The target is a family 2 glycosyl transferase from Bacillales, represented here by what may be a single domain. The site lies along an exposed stretch of β-strand and takes in the neighbouring loops and helices.

Target sequence: MLPKVSIIIPFYNDPYVDQAIVSALYQTYPNVEIIVVDDGSTKHQDVIAPYRSRIIYLGKANGGTGSALNYGIKMATGKYVA

Starting nanobody: QVQLVESGGGVVQTGDSLMLSCTVSGHTSGIFTPGWFRQTPRKQREFVAAINSLNDEEIYGNSVKGRFTVSRDNAKNMVYLRMNSLKPEDTAVYFCAVANAYISGVVRPQFFDYWGQGTQVTVSS

The two are predicted to dock like this:
């Protein structure tokens, strides 16, 4: 039984956030949950659409990267957080 | 203070339709996701449906996809769950819930900040 790892990806108006998601999905470790925290983006949310069923997406009011990471950690269920 | 009140539950027959309503008072922020969960006595609370405020994207649990429709009416502060083709396994207490976040993808009860008291739906065979 492999412990779950939570990968938290903060997102704010980054047109390349899908590259971070793909990198997390290509991990060889099988027991991961991917949490994208949208820190109040106004654009580029559409790049996440192909991955929607394979991730947790949580959008919140803008509060900065630290705020986004803290929110992701609060919602994570993995034994380890990355 | 956000308050959620469900209504519309009852006893129906297999194959019937039923619509649940949820009144959302106390105004959430502009970033929110109302949704529906259900609970049977011996199981964990199960996600049913949600509709986020970003683009009115609808998200459904696998067991209800194609049969249930979630909707909302912002002018009336209402959230609805239209349940078609009801089965005995749909028998549960149905809870309205609201998250102070836009939710897309995988949905868990821990993402929701506010919960109603629930309304019973019973589907007879």
């Amino acid at each position: 039984m492999l412990p779950k790892v939570s990968i938290i990806i903060p997102f704010y108006n980054d047109p390349y956030v899908d590259q971070a998601i793909v990198s997390a999905l290509y991990q060889t470790y099988p027991n991961v949950e991917i949490i994208v925290v949208d820190d109040g983006s106004t654009k580029h949310q559409d790049v996440i659409a192909p991955y929607r069923s394979r991730i947790i997406y949580l959008g919140k009011a803008n509060g900065g990267t630290g705020s986004a990471l803290n929110y992701g950690i609060k919602m994570a269920t993995g034994k380890y957080v990355a | 203070q956000v308050q959620l009140v469900e209504s519309g539950g009852g006893v129906v027959q297999t194959g019937d339709s039923l619509m649940l309503s949820c009144t959302v008072s106390g105004h959430t922020s502009g970033i929110f996701t109302p949704g529906w969960f259900r609970q049977t006595p011996r199981k964990q609370r199960e996600f049913v449906a949600a509709i986020n405020s970003l683009n009115d994207e609808e998200i459904y649990g696998n067991s209800v996809k194609g049969r249930f429709t979630v909707s909302r009416d912002n002018a009336k502060n209402m959230v609805y769950l239209r349940m078609n083709s009801l089965k005995p396994e749909d028998t549960a207490v149905y809870f309205c819930a609201v998250a102070n976040a836009y939710i897309s993808g995988v949905v868990r009860p821990q993402f929701f900040d506010y919960w109603g008291q629930g309304t019973q739906v019973t589907v007879s065979s």

Residues are numbered sequentially along each chain, not by an antibody scheme. All structures and outcomes come from computation, and none has been measured experimentally.

In the starting model, the binder's CDR3 runs beside the target strand, with backbone hydrogen bonds from Tyr102, Ser104 and Val106 to target Gly59, Tyr57 and Ile55, respectively. Binder Phe111 rests on target Ile56, Leu58 and Met75, and binder Arg108 pairs with target Glu33. Outside CDR3, binder Ile31 meets target Lys60 and Ala61, while binder Glu57 forms a salt bridge with target Arg52. Every swap is made in the binder and judged against the current lead, initially this design.

## Step 1: positions 57 and 105

Swapping Glu57 to Trp and Gly105 to Ile gives a design that ranks worse. No reliable binding arrangement emerges, so the new contacts are unknown. Tryptophan cannot keep the salt bridge to target Arg52, and isoleucine may crowd the strand where glycine only brushes target Arg52 and Ile55.

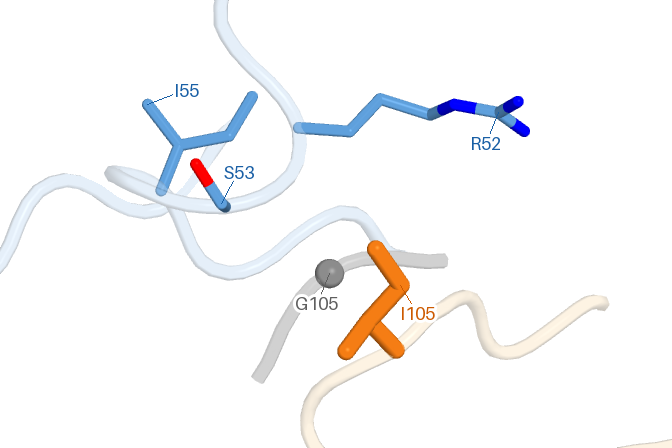
Gly105 to Ile beside target Arg52, Ser53 and Ile55, with the old side chain in gray, the new one in orange and target residues in blue. Throughout, dashed lines are the polar contacts of just the one model drawn; the description keeps to bonds found in a majority of the models.

## Step 2: positions 101 and 106

Ala101 to Pro with Val106 to Ser is predicted to weaken binding. The model again cannot place the nanobody with confidence. Serine lacks the nonpolar branch that valine lays against target Ile55 and Ile56, while proline may constrain the loop near target Gly59. Either could be responsible.

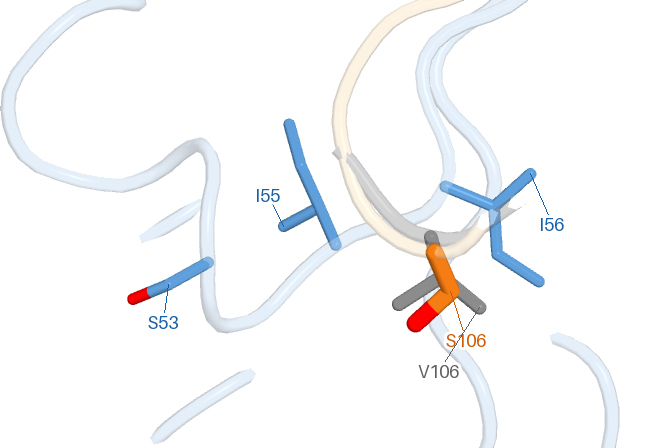
Val106 to Ser, shown with target Ser53, Ile55 and Ile56.

## Step 3: positions 102 and 106

With Tyr102 to Gln and Val106 to Ile, the design is far superior by the score and becomes the current lead. Both positions keep their backbone bonds and packing partners, and binder Ile31 loses target Lys60. Isoleucine may fit more snugly against target Ile55 and Ile56, but the contacts neither explain the gain nor assign it to one swap.

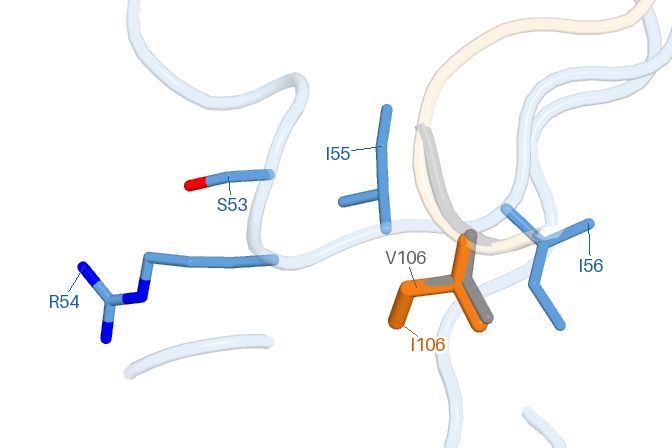
Val106 to Ile next to target Ser53, Arg54, Ile55 and Ile56.

## Step 4: position 110

Gln110 to Arg leaves the ranking about level and is not kept. In the current lead, glutamine only grazes target Met75. The longer arginine hydrogen-bonds to the backbone of target Lys74 and lies against Met75 and Thr77, yet these added contacts bring no clear benefit.

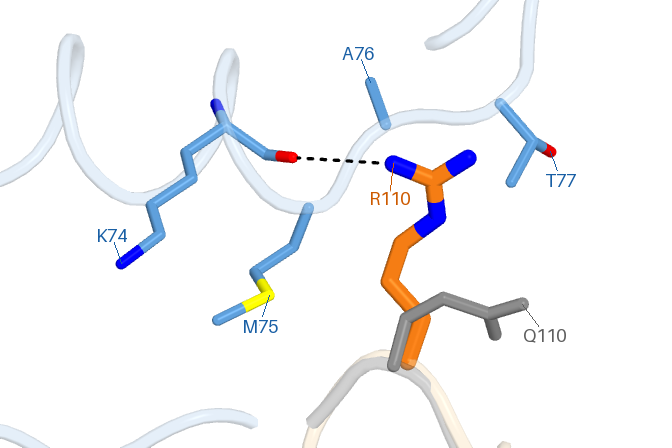
Gln110 to Arg near target Lys74, Met75, Ala76 and Thr77.

## Step 5: positions 101 and 110

Combining Ala101 to Val with Gln110 to Arg is predicted to strengthen binding, and both swaps enter the current lead. Valine packs against target Gly59 and Tyr71, which alanine scarcely reaches, and arginine rests on target Met75. Since Arg110 alone makes little difference, the gain probably comes from valine filling this space, perhaps with help from the arginine.

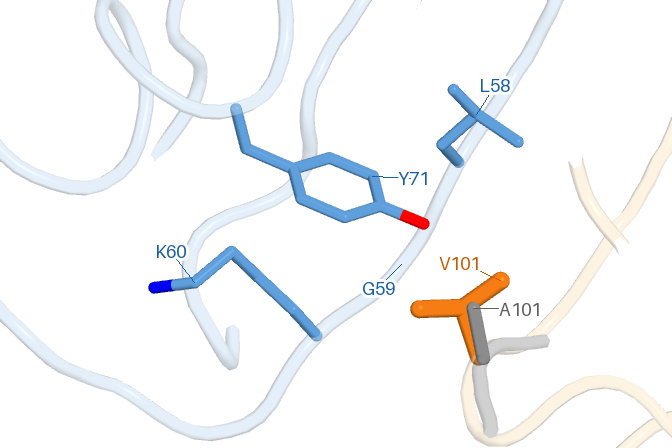
Ala101 to Val among target Leu58, Gly59, Lys60 and Tyr71.

## Step 6: positions 110 and 111

Arg110 to Val together with Phe111 to Tyr ranks far worse. The short valine all but loses target Met75. Tyrosine keeps the phenylalanine's partners, target Ile56, Leu58 and Met75, but brings a hydroxyl to a nonpolar patch, where burying it may be costly. The two effects cannot be separated.

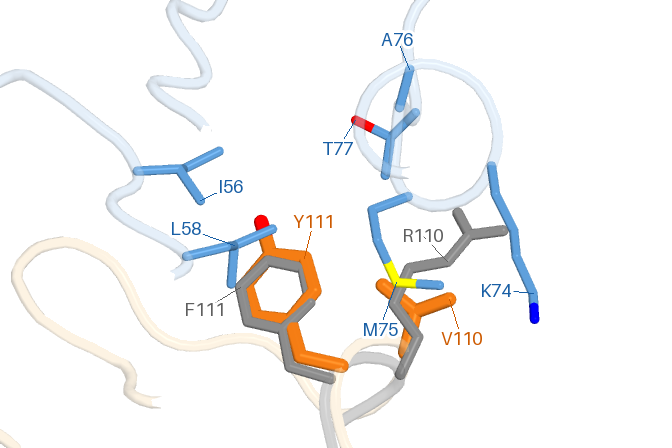
Phe111 to Tyr and Arg110 to Val, with target Ile56, Leu58, Lys74, Met75, Ala76 and Thr77.

## Step 7: position 104

Ser104 to Arg is predicted to boost binding and is carried forward. The position keeps its backbone bond and packing with target Tyr57, and its backbone now bonds to target Arg52 in place of serine's hydrogen bond. Elsewhere, binder Ile106 trades target Ile56 for Ser53, and binder Arg110 bonds to the target Met75 backbone. Arginine gains no salt bridge, so the benefit may lie in how the loop settles.

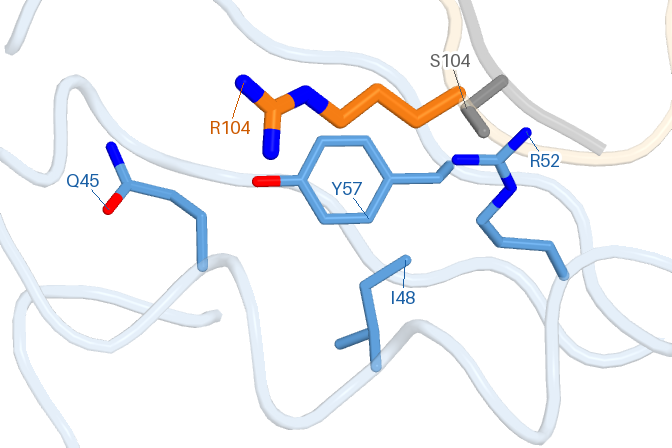
Ser104 to Arg beside target Gln45, Ile48, Arg52 and Tyr57.

## Step 8: positions 104 and 106

The pair Arg104 to Leu and Ile106 to Thr is far inferior by the score. Leucine packs on target Arg52 and Tyr57 but loses the hydrogen bond to Arg52. The smaller, more polar threonine touches only target Ile56, giving up the packing along Ser53 to Ile55 and the backbone bond to Ile55. This suggests that one end of the strand pairing loosens.

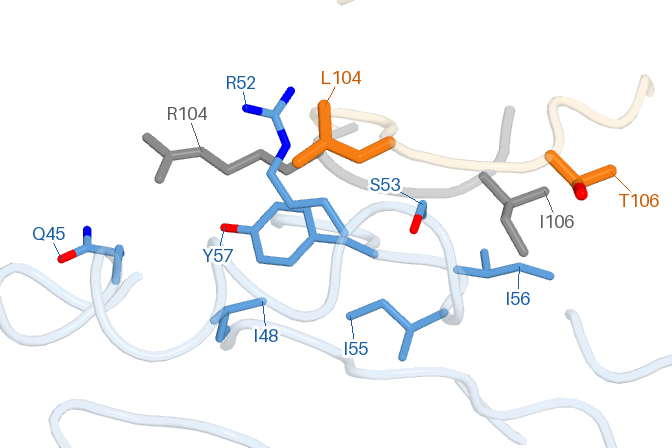
Arg104 to Leu and Ile106 to Thr, with target Gln45, Ile48, Arg52, Ser53, Ile55, Ile56 and Tyr57.

## Step 9: positions 101 and 104

Predicted binding diminishes sharply with Val101 to Arg and Arg104 to Phe. Arg101 gains a hydrogen bond to target Tyr71 but loses valine's contact with Gly59, while Phe104 packs against target Arg52 instead of bonding to it. A long, charged side chain may be a poor match for the space beside target Leu58, although phenylalanine could share the cost.

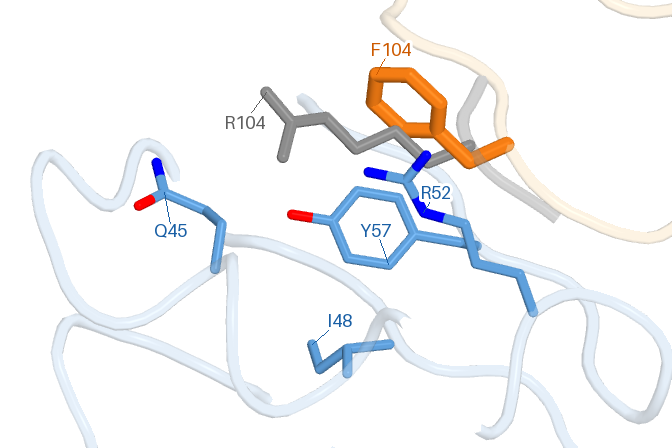
Arg104 to Phe, shown with target Gln45, Ile48, Arg52 and Tyr57.

## Step 10: positions 57 and 104

Glu57 to Trp plus Arg104 to Tyr leaves predicted binding essentially unchanged, and the current lead stands. The salt bridge and backbone bond to target Arg52 disappear, but tryptophan reaches target Asp46 and tyrosine spreads over target Ala49, Arg52 and Tyr57. Broader packing may offset the lost polar contacts. Because Trp57 is tolerated here, Ile105 becomes the likelier cause of the result in step 1.

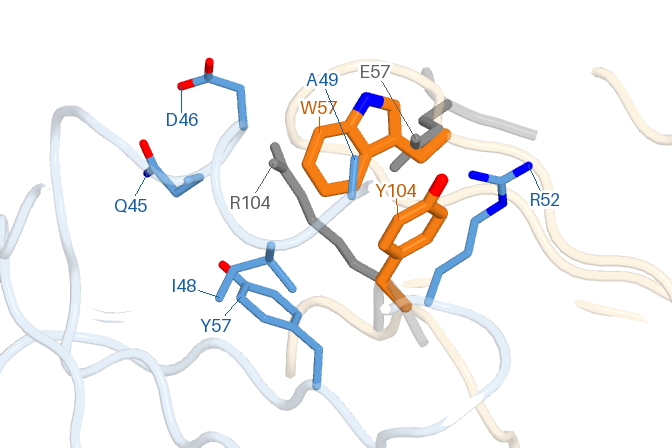
Arg104 to Tyr and Glu57 to Trp, with target Gln45, Asp46, Ile48, Ala49, Arg52 and Tyr57.

## Step 11: positions 31 and 105

A design carrying Ile31 to Leu and Gly105 to Val ranks far worse. Its placement on the target is too uncertain to interpret. Leucine only reshapes the side chain that meets target Ala61, whereas valine adds bulk and restricts the backbone in the middle of the paired strand, plausibly the greater disturbance.

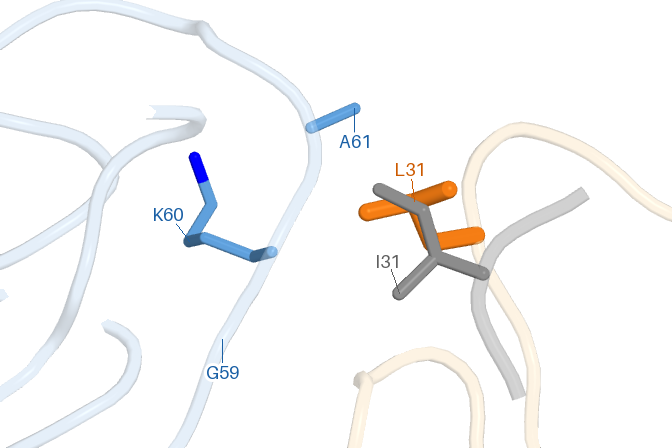
Ile31 to Leu near target Gly59, Lys60 and Ala61.

## Step 12: positions 104 and 110

Reverting Arg104 to Ser and Arg110 to Gln is predicted to weaken binding. Serine keeps the backbone bond to target Tyr57 but makes no hydrogen bond to Arg52. Glutamine loses arginine's bonds to the backbone of target Lys74 and Met75, along with its packing on Thr77. The result agrees with step 7 but does not isolate position 110.

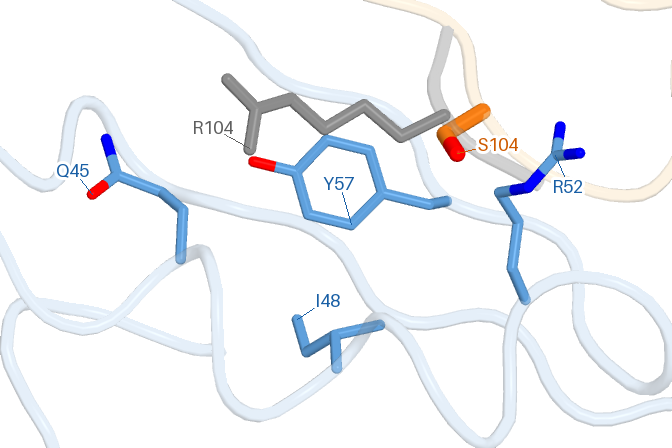
Arg104 to Ser beside target Gln45, Ile48, Arg52 and Tyr57.

## Step 13: positions 102 and 106

Gln102 to His with Ile106 to Phe is far inferior by the score. Both rings keep their backbone bonds and add packing, histidine on target Tyr57 and phenylalanine on target Ile56. However, binder Glu57 and Arg104 lose their polar links to target Arg52, and binder Arg110 loses its bond to target Met75. The extra bulk may shift the loop out of its preferred position.

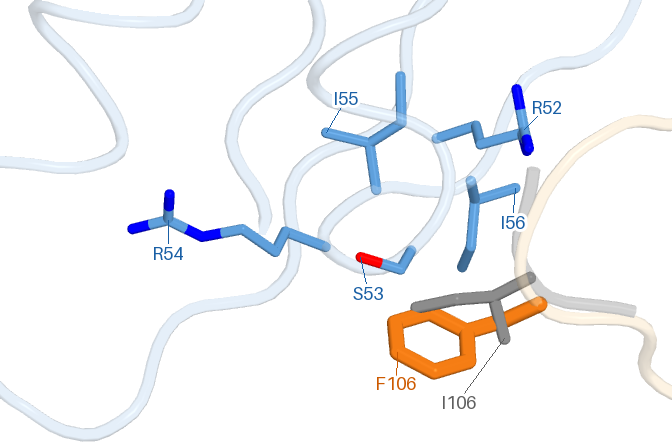
Ile106 to Phe along target Arg52, Ser53, Arg54, Ile55 and Ile56.

## Step 14: positions 105 and 110

Gly105 to Leu and Arg110 to Gln together are predicted to diminish binding greatly. No dependable model of the complex results. Designs with Gln110 dock in earlier steps, so suspicion falls on leucine, which may find no room beside target Arg52, Ile55 and Tyr57.

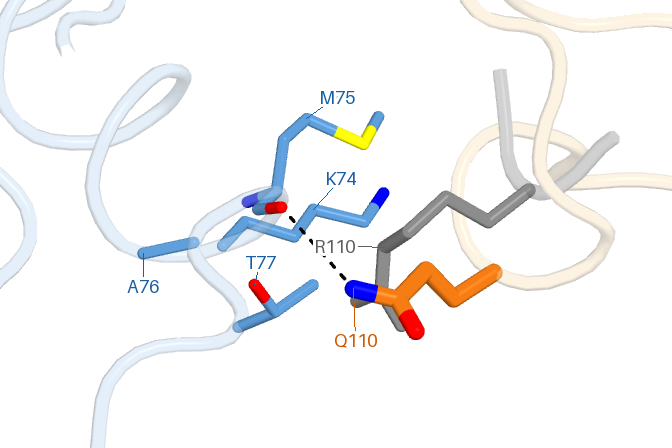
Arg110 to Gln near target Lys74, Met75, Ala76 and Thr77.

## Step 15: positions 101 and 103

Swapping Val101 to Ile and Ile103 to Glu makes the design rank far worse. The nanobody finds no well-defined position, so any explanation is tentative. Isoleucine could overfill the space by target Gly59 and Tyr71, or glutamate could bring an unpaired charge close to target Tyr57 and Leu58, which Ile103 touches only lightly.

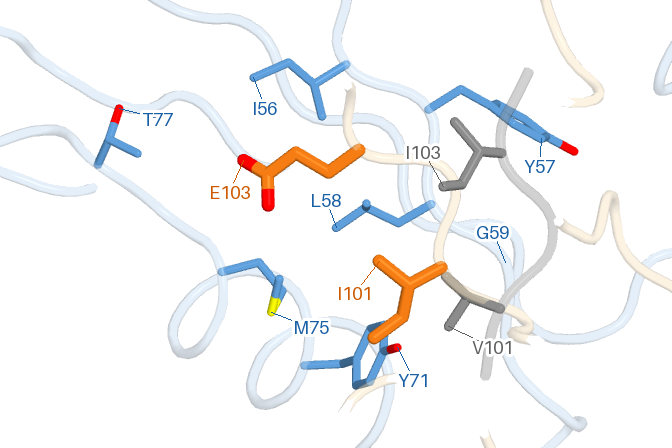
Val101 to Ile and Ile103 to Glu, with target Ile56, Tyr57, Leu58, Gly59, Tyr71, Met75 and Thr77.

## Step 16: positions 57 and 103

The design with Glu57 to Thr and Ile103 to Met is inferior by the score. Threonine gives up the salt bridge to target Arg52 without gaining a lasting contact, and methionine stays as marginal as isoleucine. Binder Arg104 moves against target Gln45 and Ile48, losing its backbone bonds to Arg52 and Tyr57. Unlike in step 10, the new packing appears not to compensate.

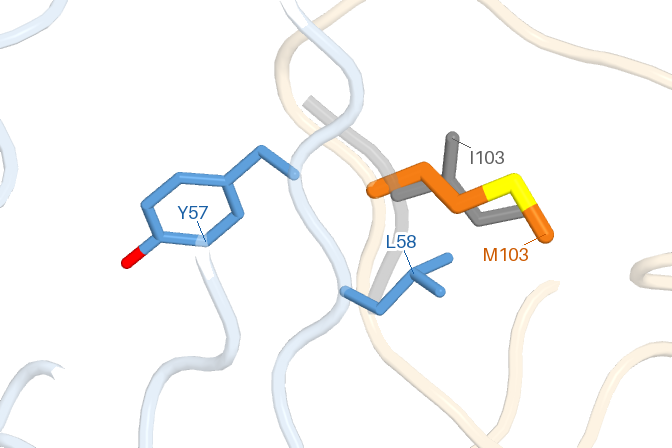
Ile103 to Met beside target Tyr57 and Leu58.

## Step 17: positions 104 and 110

Predicted binding weakens with Arg104 to Ser and Arg110 to Glu. Serine does hydrogen-bond to target Arg52 here, but glutamate only skims target Met75 and cannot donate hydrogen bonds to backbone carbonyls as arginine can. The outcome resembles step 12, so the loss need not reflect the negative charge.

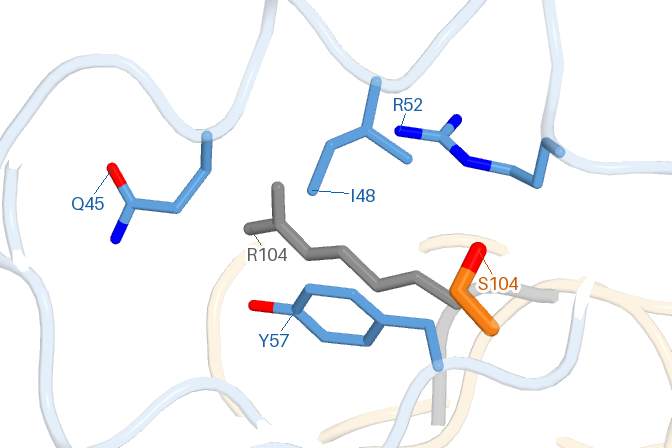
Arg104 to Ser, shown with target Gln45, Ile48, Arg52 and Tyr57.

## Step 18: positions 105 and 110

Gly105 to Val alongside Arg110 to Asn ranks far worse. Valine presses on target Arg52 and Ser53, while binder Glu57 loses its salt bridge and binder Arg104 loses its backbone bonds to target Arg52 and Tyr57. The short asparagine hardly reaches target Met75. These changes suggest that a side chain at position 105 wedges the strands apart, though asparagine may also contribute.

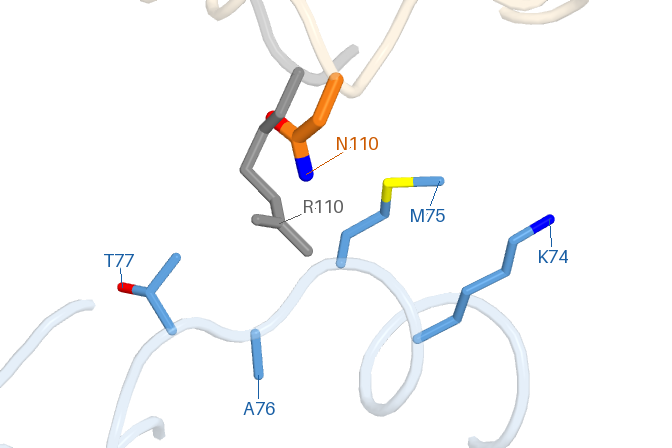
Arg110 to Asn near target Lys74, Met75, Ala76 and Thr77.

## The resulting design and its site

The best design overall comes from step 7 and carries Ala101 to Val, Tyr102 to Gln, Ser104 to Arg, Val106 to Ile and Gln110 to Arg. It ranks far better than the start, and its interface is predicted with confidence.

Final sequence: QVQLVESGGGVVQTGDSLMLSCTVSGHTSGIFTPGWFRQTPRKQREFVAAINSLNDEEIYGNSVKGRFTVSRDNAKNMVYLRMNSLKPEDTAVYFCAVANVQIRGIVRPRFFDYWGQGTQVTVSS

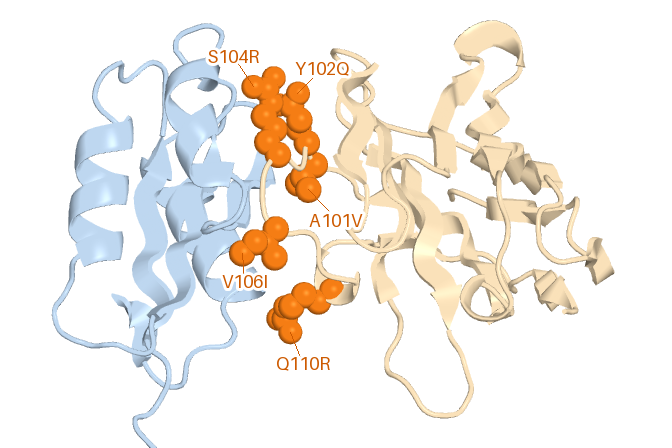
The whole final complex, with the target in pale blue, the binder in pale orange and side chains that differ from the start as orange spheres.

The predictions favor a CDR3 that pairs with the target strand through backbone bonds from binder positions 102, 104 and 106 to target Gly59, Tyr57 and Ile55. Glutamine at 102 and isoleucine at 106 do well together, and arginine is preferred to serine at 104. Nonpolar packing supports this pairing, with a compact valine at 101 against target Leu58, Gly59 and Tyr71, phenylalanine at 111 on target Ile56, Leu58 and Met75, and isoleucine at 31 on target Ala61.

At the edges, the favored design keeps salt bridges from binder Glu57 to target Arg52 and from binder Arg108 to target Glu33, although Arg108 is never varied and Trp57 with Tyr104 is a comparable alternative. Binder Arg110 reaches the backbone of target Lys74 and Met75, but gives no clear gain when introduced alone.

The most consistent warning concerns binder Gly105, since every design that enlarges it ranks lower. The predictions also disfavor small polar or aromatic residues at 106, proline or residues larger than valine at 101, replacement of Ile103, and tyrosine at 111. All of these are tested only in pairs, so the individual assignments remain inferences.